The starting design is a 73-residue, three-helix minibinder set against a largely helical face of a DUF1353 domain-containing protein from Alphaproteobacteria. All structures and outcomes here are computed, not measured, with each effect coming from a comparison of predicted interfaces.

Target sequence: MERFPDELVLRKLNGSEWEVQARFRYWSARLLWWIEVPAGFTTDLASIPWFGRWYVSVDGDHTKAAVVHDYLYTRASAATFPSLTRREADRVFREALRLRGVGPIKTWIMYAAVRIGGGRMYRDE

Starting binder sequence: QEHFFDDDDDEERRRRYFRELVRYAQQIEKQGLVEEFEEYEEAVEREDDDDDDDALMQAAENFARKIVERRRQ

Predicted structure:
């Protein structure tokens, strides 16, 4: 089964934001369910640690996982996942990174970054 | 009743923790200890707590130190 069956198509908006142009799905084995990011979803890719050189991949292996993770942090995703905790959303991020072929150390660094820094943003408002 | 953290202090603390995690990860990779670190990953996650931002970092430092010390023995 293809766990990322769709291509990720992003349009640059003004500032640092991107807009998802077409429905984008990820099958999460941890959730045993499809995460469906809708067209029109906007994100600044906050799940990517962004201090340049720490972001060691510029080829986008992690970008699909980051879009999924940013979506799970929104209140909109609670319509499908009302009981999803931040810890579980972060574990889904780690799962998706590994599936994309991000190496184990880099995956752990990116996971740790969202565990340390993500609490104020999770389903805020 | 909310937790009010000083945002500047919290941000600097989080940046420091992240720099230390990167340093440990680079050291673990350089020493070829990635598989040993993965053995402790579940234990690190078990000590992780949504209400304590420091718990993951403390657990990761403790287990990374134990991994390095075991290899020297």
């Amino acid at each position: 089964m293809e766990r990322f069956p769709d291509e990720l198509v992003l349009r640059k908006l003004n500032g640092s934001e991107w807009e998802v142009q077409a429905r984008f799905r990820y099958w999460s084995a941890r959730l045993l369910w499809w995460i469906e990011v809708p067209a029109g979803f906007t994100t600044d890719l906050a799940s990517i640690p962004w201090f340049g050189r720490w972001y060691v991949s510029v080829d986008g292996d992690h970008t699909k996982a980051a879009v999924v993770h940013d979506y799970l942090y929104t209140r909109a995703s609670a319509a499908t996942f009302p009981s999803l905790t931040r810890r579980e959303a972060d574990r889904v991020f780690r799962e998706a990174l590994r599936l994309r072929g991000v190496g184990p150390i880099k995956t752990w660094i990116m996971y740790a970054a969202v565990r340390i820094g993500g609490g104020r943003m999770y389903r805020d408002e | 009743q909310e937790h009010f953290f000083d945002d500047d202090d919290d941000e600097e603390r989080r940046r420091r923790y992240f720099r230390e995690l990167v340093r440990y990860a680079q050291q673990i990779e350089k020493q070829g200890l990635v598989e040993e670190f993965e053995e402790y990953e579940e234990a690190v996650e078990r000590e992780d707590d949504d209400d304590d931002d420091d718990a993951l970092m403390q657990a990761a430092e403790n287990f990374a130190r134990k991994i390095v010390e075991r290899r020297r023995q």

Binder helix 1 lies along a hydrophobic patch, with F18 against target P49, F51, I109 and A113. Binder L21, F37 and A60, one from each helix, gather around target W108. Helix 2 and the following loop supply acidic residues: E41 pairs with target R98, E45 with target R91 and R94, and D48 and D50 with target R115.

Each trial makes one or more swaps in the current lead, the best binder so far. Swaps carry forward only when the variant ranks higher.

Trial 1 combines Y17W, D50Y and L56V. Binder Y17 has no steady partner, loop residue D50 touches target R87 and pairs with R115, and L56 in helix 3 rests on that same R115. The set is predicted to be tolerated, leaving the current lead unchanged. Y50 makes a backbone hydrogen bond to target R87, while V56 only grazes target R115. Binder D53 now meets that arginine, perhaps offsetting the losses.

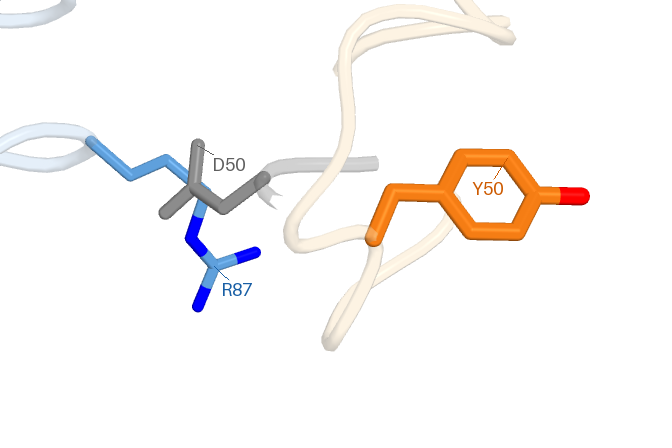
D50Y beside target R87, with the old side chain gray, the new one orange and the target blue. Dashes in these pictures mark polar contacts in a single prediction; the text follows the consensus of the predictions, so the two can differ.

Trial 2 makes the swap Q31L at a helix 1 position with no consistent target contact. The variant ranks lower, and its placement on the target is uncertain. The contacts do not explain the drop.

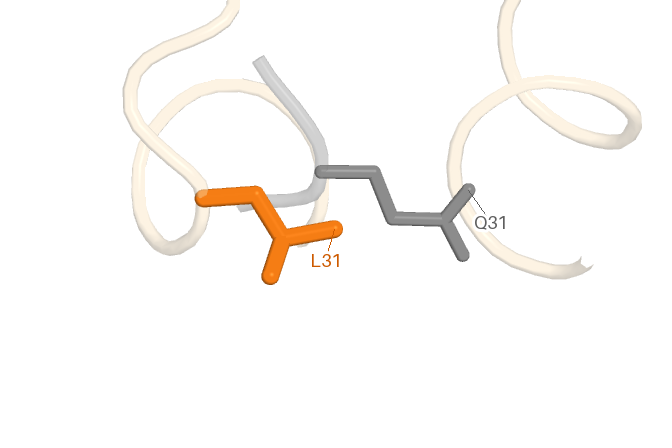
Q31L, with no target residue close enough to be drawn.

Trial 3 pairs A25L with E45D. Binder A25 touches target I109, and E45 forms salt bridges with target R91 and R94. This variant is expected to be a much stronger binder and becomes the current lead. L25 meets target I105, D45 keeps the bridge to target R94, and binder E41 gains a hydrogen bond to target W108. Leucine may fill the hydrophobic patch better, and the shorter acid may let helix 2 settle, but neither effect is isolated.

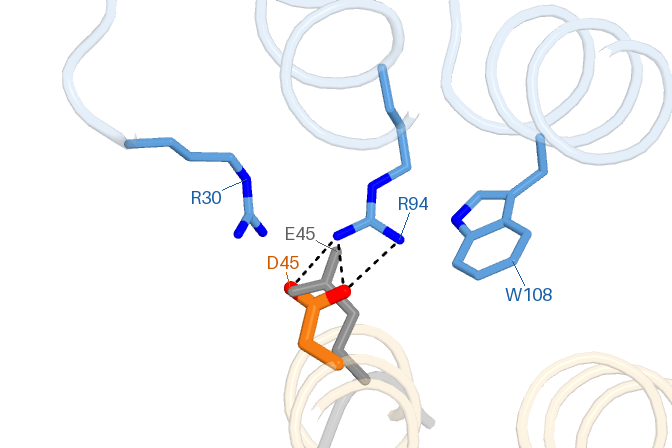
E45D with target R30, R94 and W108.

Trial 4 introduces L25F and E41D. Binder L25 lies against target I105, while E41 pairs with target R98 and both touches and hydrogen-bonds to W108. The variant is predicted to bind far worse and has no reliable placement. The ring could be too bulky or the acid too short.

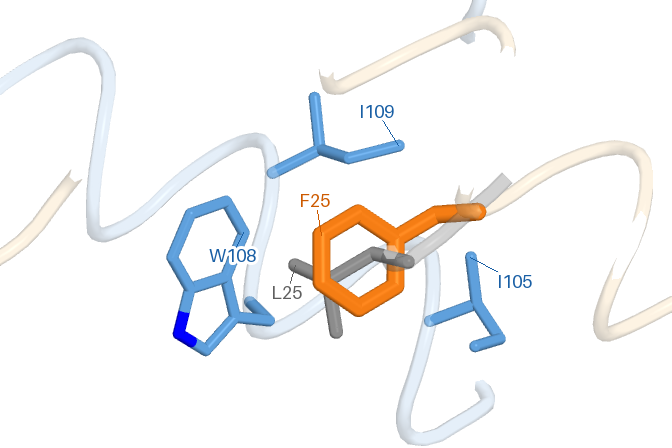
L25F with target I105, W108 and I109.

Trial 5 tests V44Y in helix 2, where the valine touches target W108. The swap is predicted to be damaging. The tyrosine reaches target R94 as well as W108, and binder L25 also meets that tryptophan, but binder V34 loses target I105. The larger ring may make its contacts at the expense of the fit nearby.

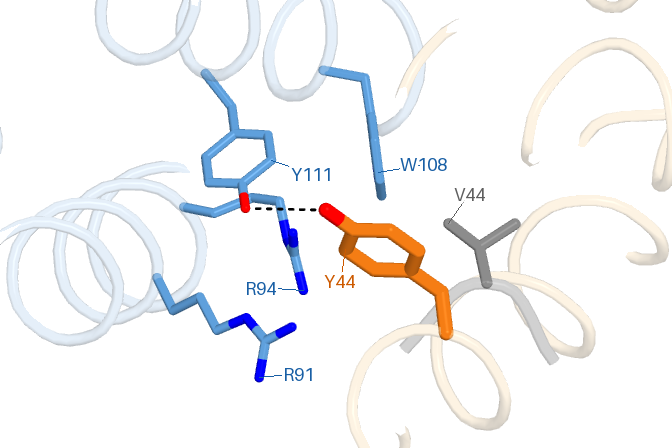
V44Y among target R91, R94, W108 and Y111.

Trial 6 applies E41D alone, shortening the acid that engages target R98 and W108. The result ranks far lower. Aspartate keeps the salt bridge and hydrogen bond, but the binder shifts, breaking the bridge from D45 to target R94 and bringing binder R14 near the like charges of target R87 and R115. Holding the same partners with a shorter reach probably pulls the interface out of register. This swap alone could account for trial 4.

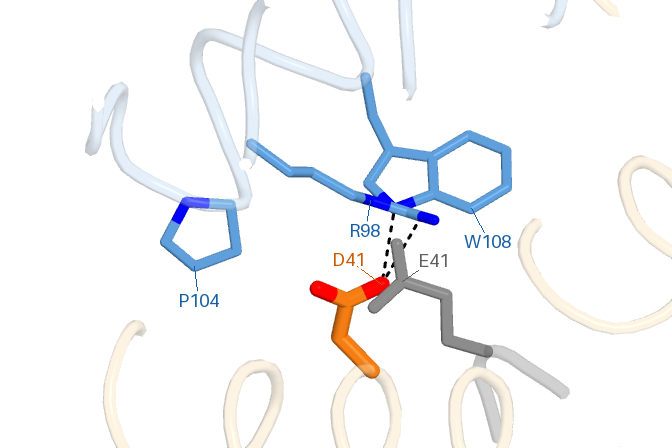
E41D with target R98, P104 and W108.

Trial 7 turns two helix 2 acids into amides with E38N and E41Q. E38 touches target P104, and E41 engages target R98 and W108. A much weaker binder is expected, and no dependable arrangement emerges. Losing two negative charges beside the target's arginines is a plausible cause.

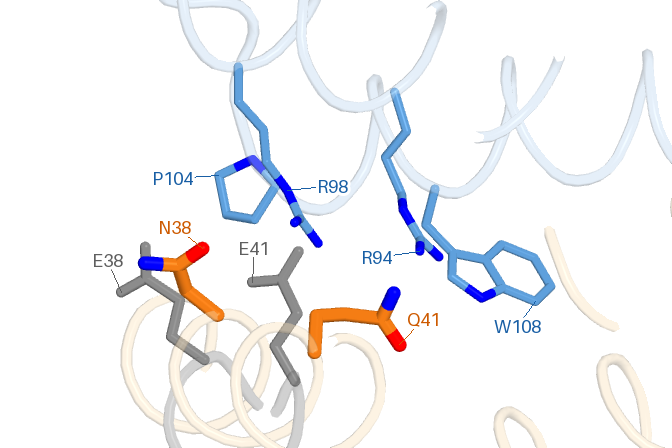
E41Q and E38N with target R94, R98, P104 and W108.

Trial 8 combines F37I, D45W and D49Y. Binder F37 rests on target W108, D45 pairs with target R94, and D49 brushes target R91. Together the swaps are predicted to be highly damaging, leaving the binding geometry unresolved. Removing an aromatic contact and trading two acids for bulky rings could each contribute.

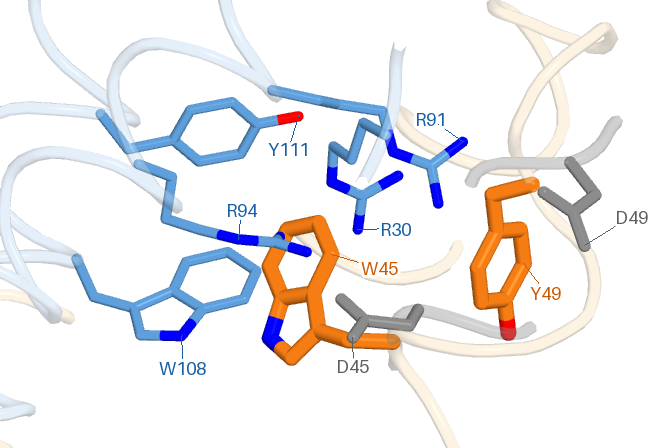
D45W and D49Y overlaid on the earlier pose, with target R30, R91, R94, W108 and Y111.

Trial 9 makes V34G and D48S. Binder V34 sits against target P104 and I105, and D48 at this stage pairs with target R91. The variant is predicted to bind worse. The binder moves, with G34 scarcely reaching the valine's partners and S48 only skimming target R87. Glycine removes packing and may loosen helix 2, though the lost salt bridge could also matter.

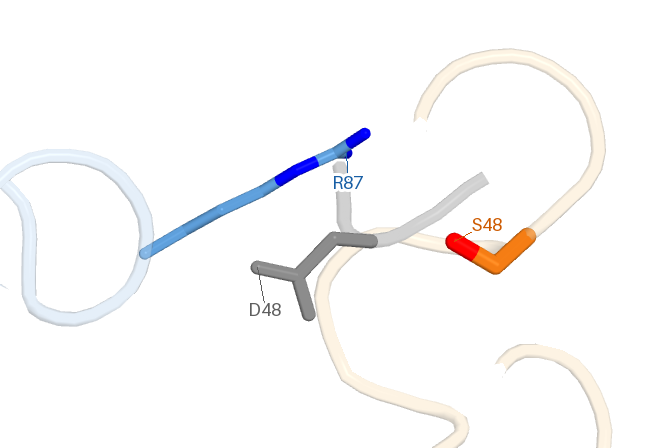
D48S beside target R87.

Trial 10 tests E41M, replacing the acid that contacts target R98 and W108 with a long, uncharged side chain. It ranks lower. Methionine still lies on target W108 but makes neither polar contact, and the binder shifts so that its M57 meets target Y111 and R115. The penalty is smaller than for aspartate, suggesting that reach matters here as well as charge.

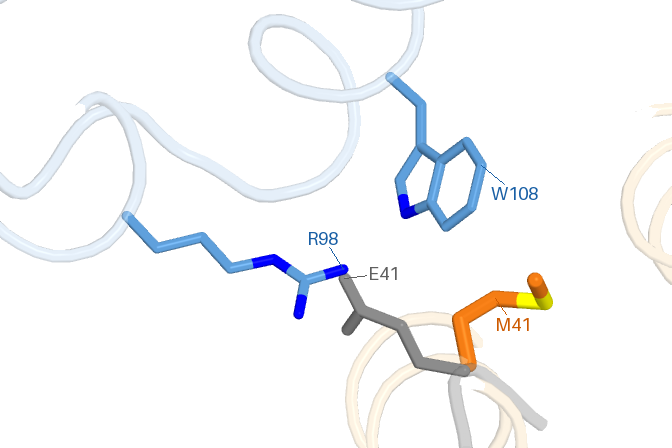
E41M with target R98 and W108.

Trial 11 places D53P in the loop before helix 3, where the aspartate pairs with target R87. The swap is predicted to be advantageous and joins the current lead. Proline has no steady target partner, so direct contacts do not explain the gain. It may restrict the loop to a shape that suits the interface.

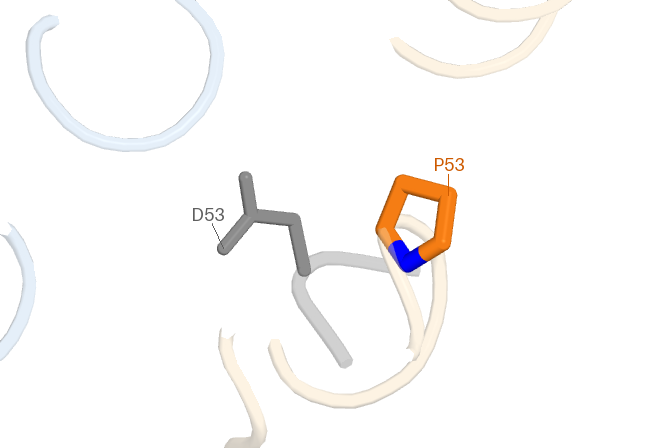
D53P, with no target residue near enough to be shown.

Trial 12 combines R14M, F18E and E38Y. Binder R14 touches target I116, and F18 nestles among target F51, I109, A112, A113 and I116. Binder E38 touches target P104 and pairs with R98. The variant ranks far lower and cannot be placed with confidence. A charge in the hydrophobic site of binder F18 is a likely cause, although the other swaps also remove contacting side chains.

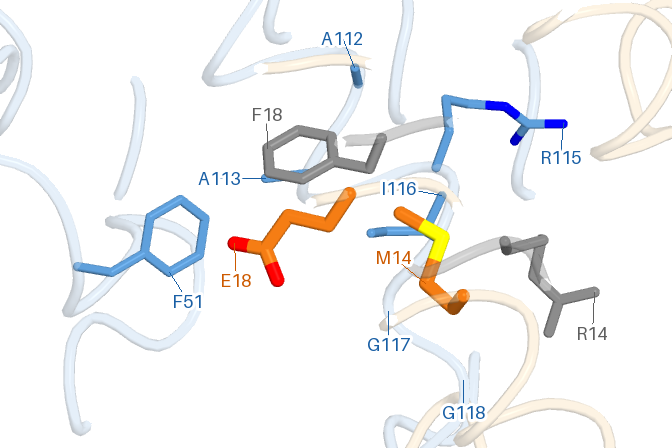
F18E and R14M overlaid on the earlier pose, with target residues including F51, A112, A113 and I116.

Trial 13 removes three acids through E29S, E41A and D50S. Binder E29 touches target I105, E41 now pairs with target R94 and hydrogen-bonds to W108, and D50 engages target R87 and R115. This design is expected to be a far weaker binder. Each new residue keeps some contact, but both salt bridges and the hydrogen bond to target W108 disappear. A new bridge from binder E42 to target R94 apparently cannot compensate.

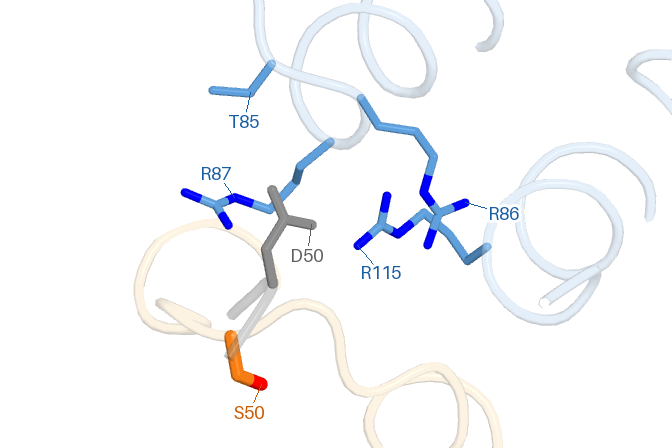
D50S with target T85, R86, R87 and R115.

Trial 14 uses F37Y to add a hydroxyl to the helix 2 ring that rests on target W108. Binding is predicted to be worse. The tyrosine keeps that partner, so the contacts offer no explanation, though partly burying a polar group may carry a cost.

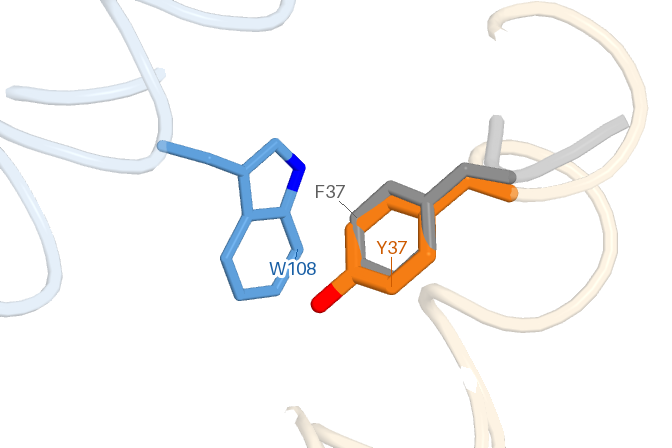
F37Y beside target W108.

Trial 15 combines F18Y, Q26L and D48S. Binder F18 occupies the hydrophobic site around target A113, Q26 has no steady partner, and D48 contacts target R87 and pairs with R115. The variant ranks higher and becomes the current lead. In a shifted pose, Y18 touches target W50, A112, A113 and I116 and hydrogen-bonds to the backbone of I109. Binder L26 takes over target I105 from binder L25, S48 hydrogen-bonds to target R87, and binder Y17 and L21 reach target I116. A better seated helix 1 may explain the gain, but no single swap can be credited.

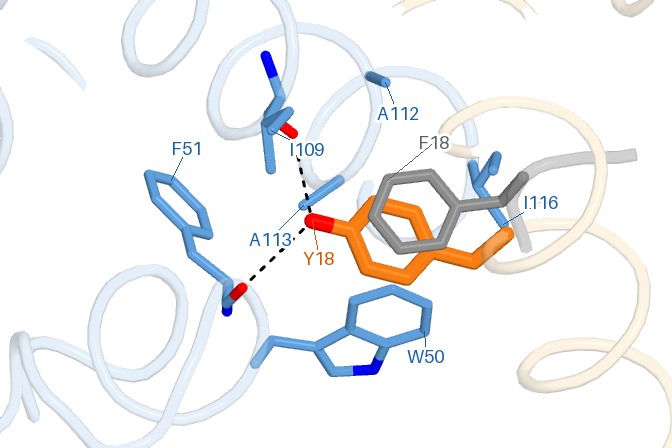
F18Y among target W50, F51, I109, A112, A113 and I116.

Trial 16 makes Y18L, F37Y and S48W. Binder Y18 fills its hydrophobic site and bonds to the target backbone, F37 touches target W108, and S48 bonds to target R87. The set is predicted to be severely damaging, with no trustworthy pose. F37Y already ranks lower alone, and losing the ring and hydroxyl at position 18 or crowding the loop may add to that.

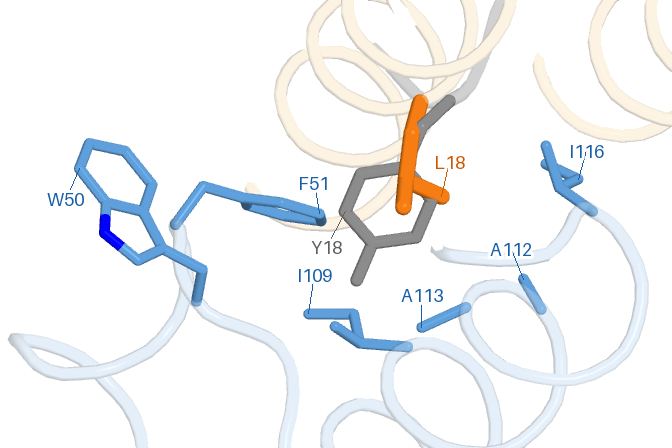
Y18L with target W50, F51, I109, A112, A113 and I116.

Trial 17 introduces L21Y and two reversions, D45E and S48D. Binder L21 touches target A112 and I116, D45 pairs with target R87 and R91, and S48 bonds to target R87. The variant is predicted to bind much worse. Y21 keeps only target A112, E45 and D48 hardly reach the arginines, and binder E41 and E42 each lose a salt bridge. The larger side chains may hold the binder away from the basic patch despite its added negative charge.

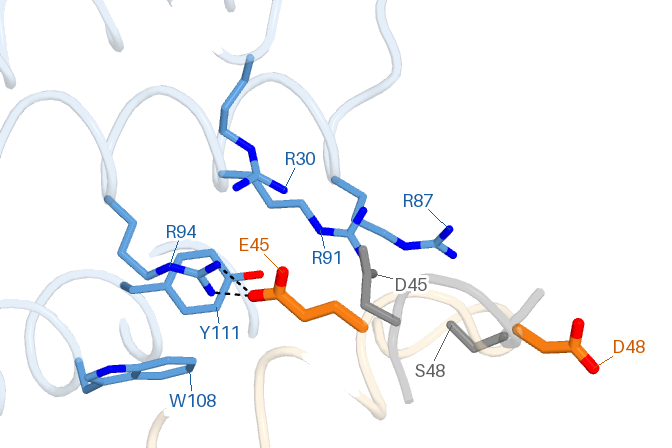
D45E and S48D with target residues including R30, R87, R91 and R94.

Trial 18 pairs E38Y with L56M. Binder E38 bridges to target R98 and touches W108, while L56 sits among target W108, Y111, A112 and R115. The pair ranks far lower. Y38 meets target P104, M56 retains only target W108, and the binder shifts, drawing Y17 and L21 off target I116. Either the lost salt bridge or the poorer packing at position 56 could be responsible.

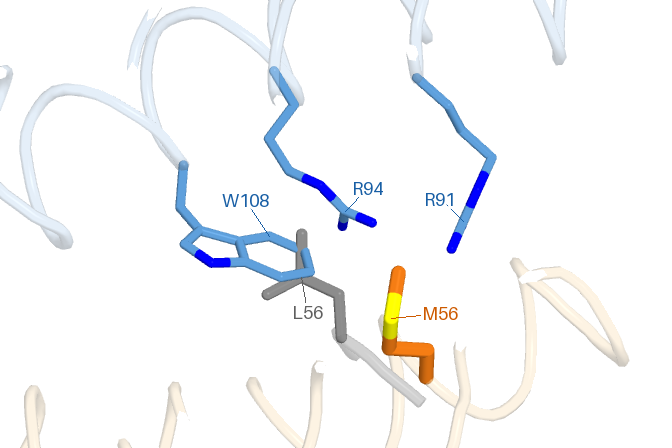
L56M with target R91, R94 and W108.

The best design overall comes from trial 15 and carries F18Y, A25L, Q26L, E45D, D48S and D53P. It is expected to be a far stronger binder than the start, and its interface is predicted with confidence.

Final binder sequence: QEHFFDDDDDEERRRRYYRELVRYLLQIEKQGLVEEFEEYEEAVDRESDDDDPDALMQAAENFARKIVERRRQ

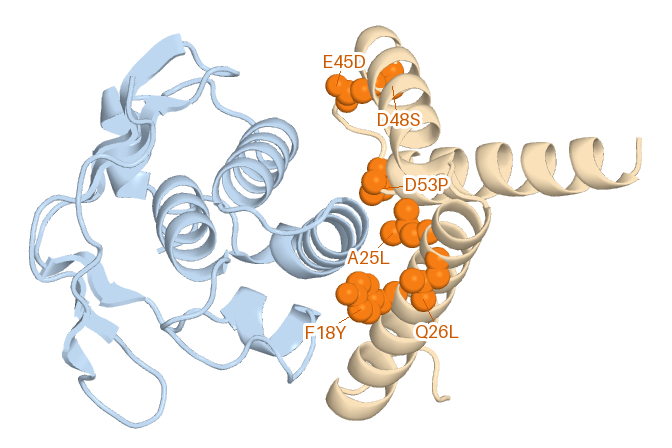
The final complex, with the target pale blue, the binder pale orange and side chains that differ from the start as orange spheres.

The predictions favor a binder that covers the target's hydrophobic helix, from P104 to I116, and presents acids to the adjacent arginines. On binder helix 1, that means an aromatic residue at 18, where tyrosine can also bond to the target backbone, and aliphatic side chains at 21, 22, 25 and 26. Binder V34 covers target P104, while F37 and L56 help enclose target W108. Binder E38, E41, E42, D45 and D50 face target R30, R87, R91, R94 and R98. Length appears to matter alongside charge: glutamate is favored at 41, whereas the best design has aspartate at 45. In the loop, proline is favored at 53, and serine fits at 48 in the final pose.

Single swaps argue against shortening or neutralizing binder E41, placing tyrosine at 37 or 44, and placing leucine at 31. With less certainty, combined swaps argue against a charge or a non-aromatic residue at 18, glycine at 34, methionine at 56, and bulky rings at 21, 38, 45 or 48.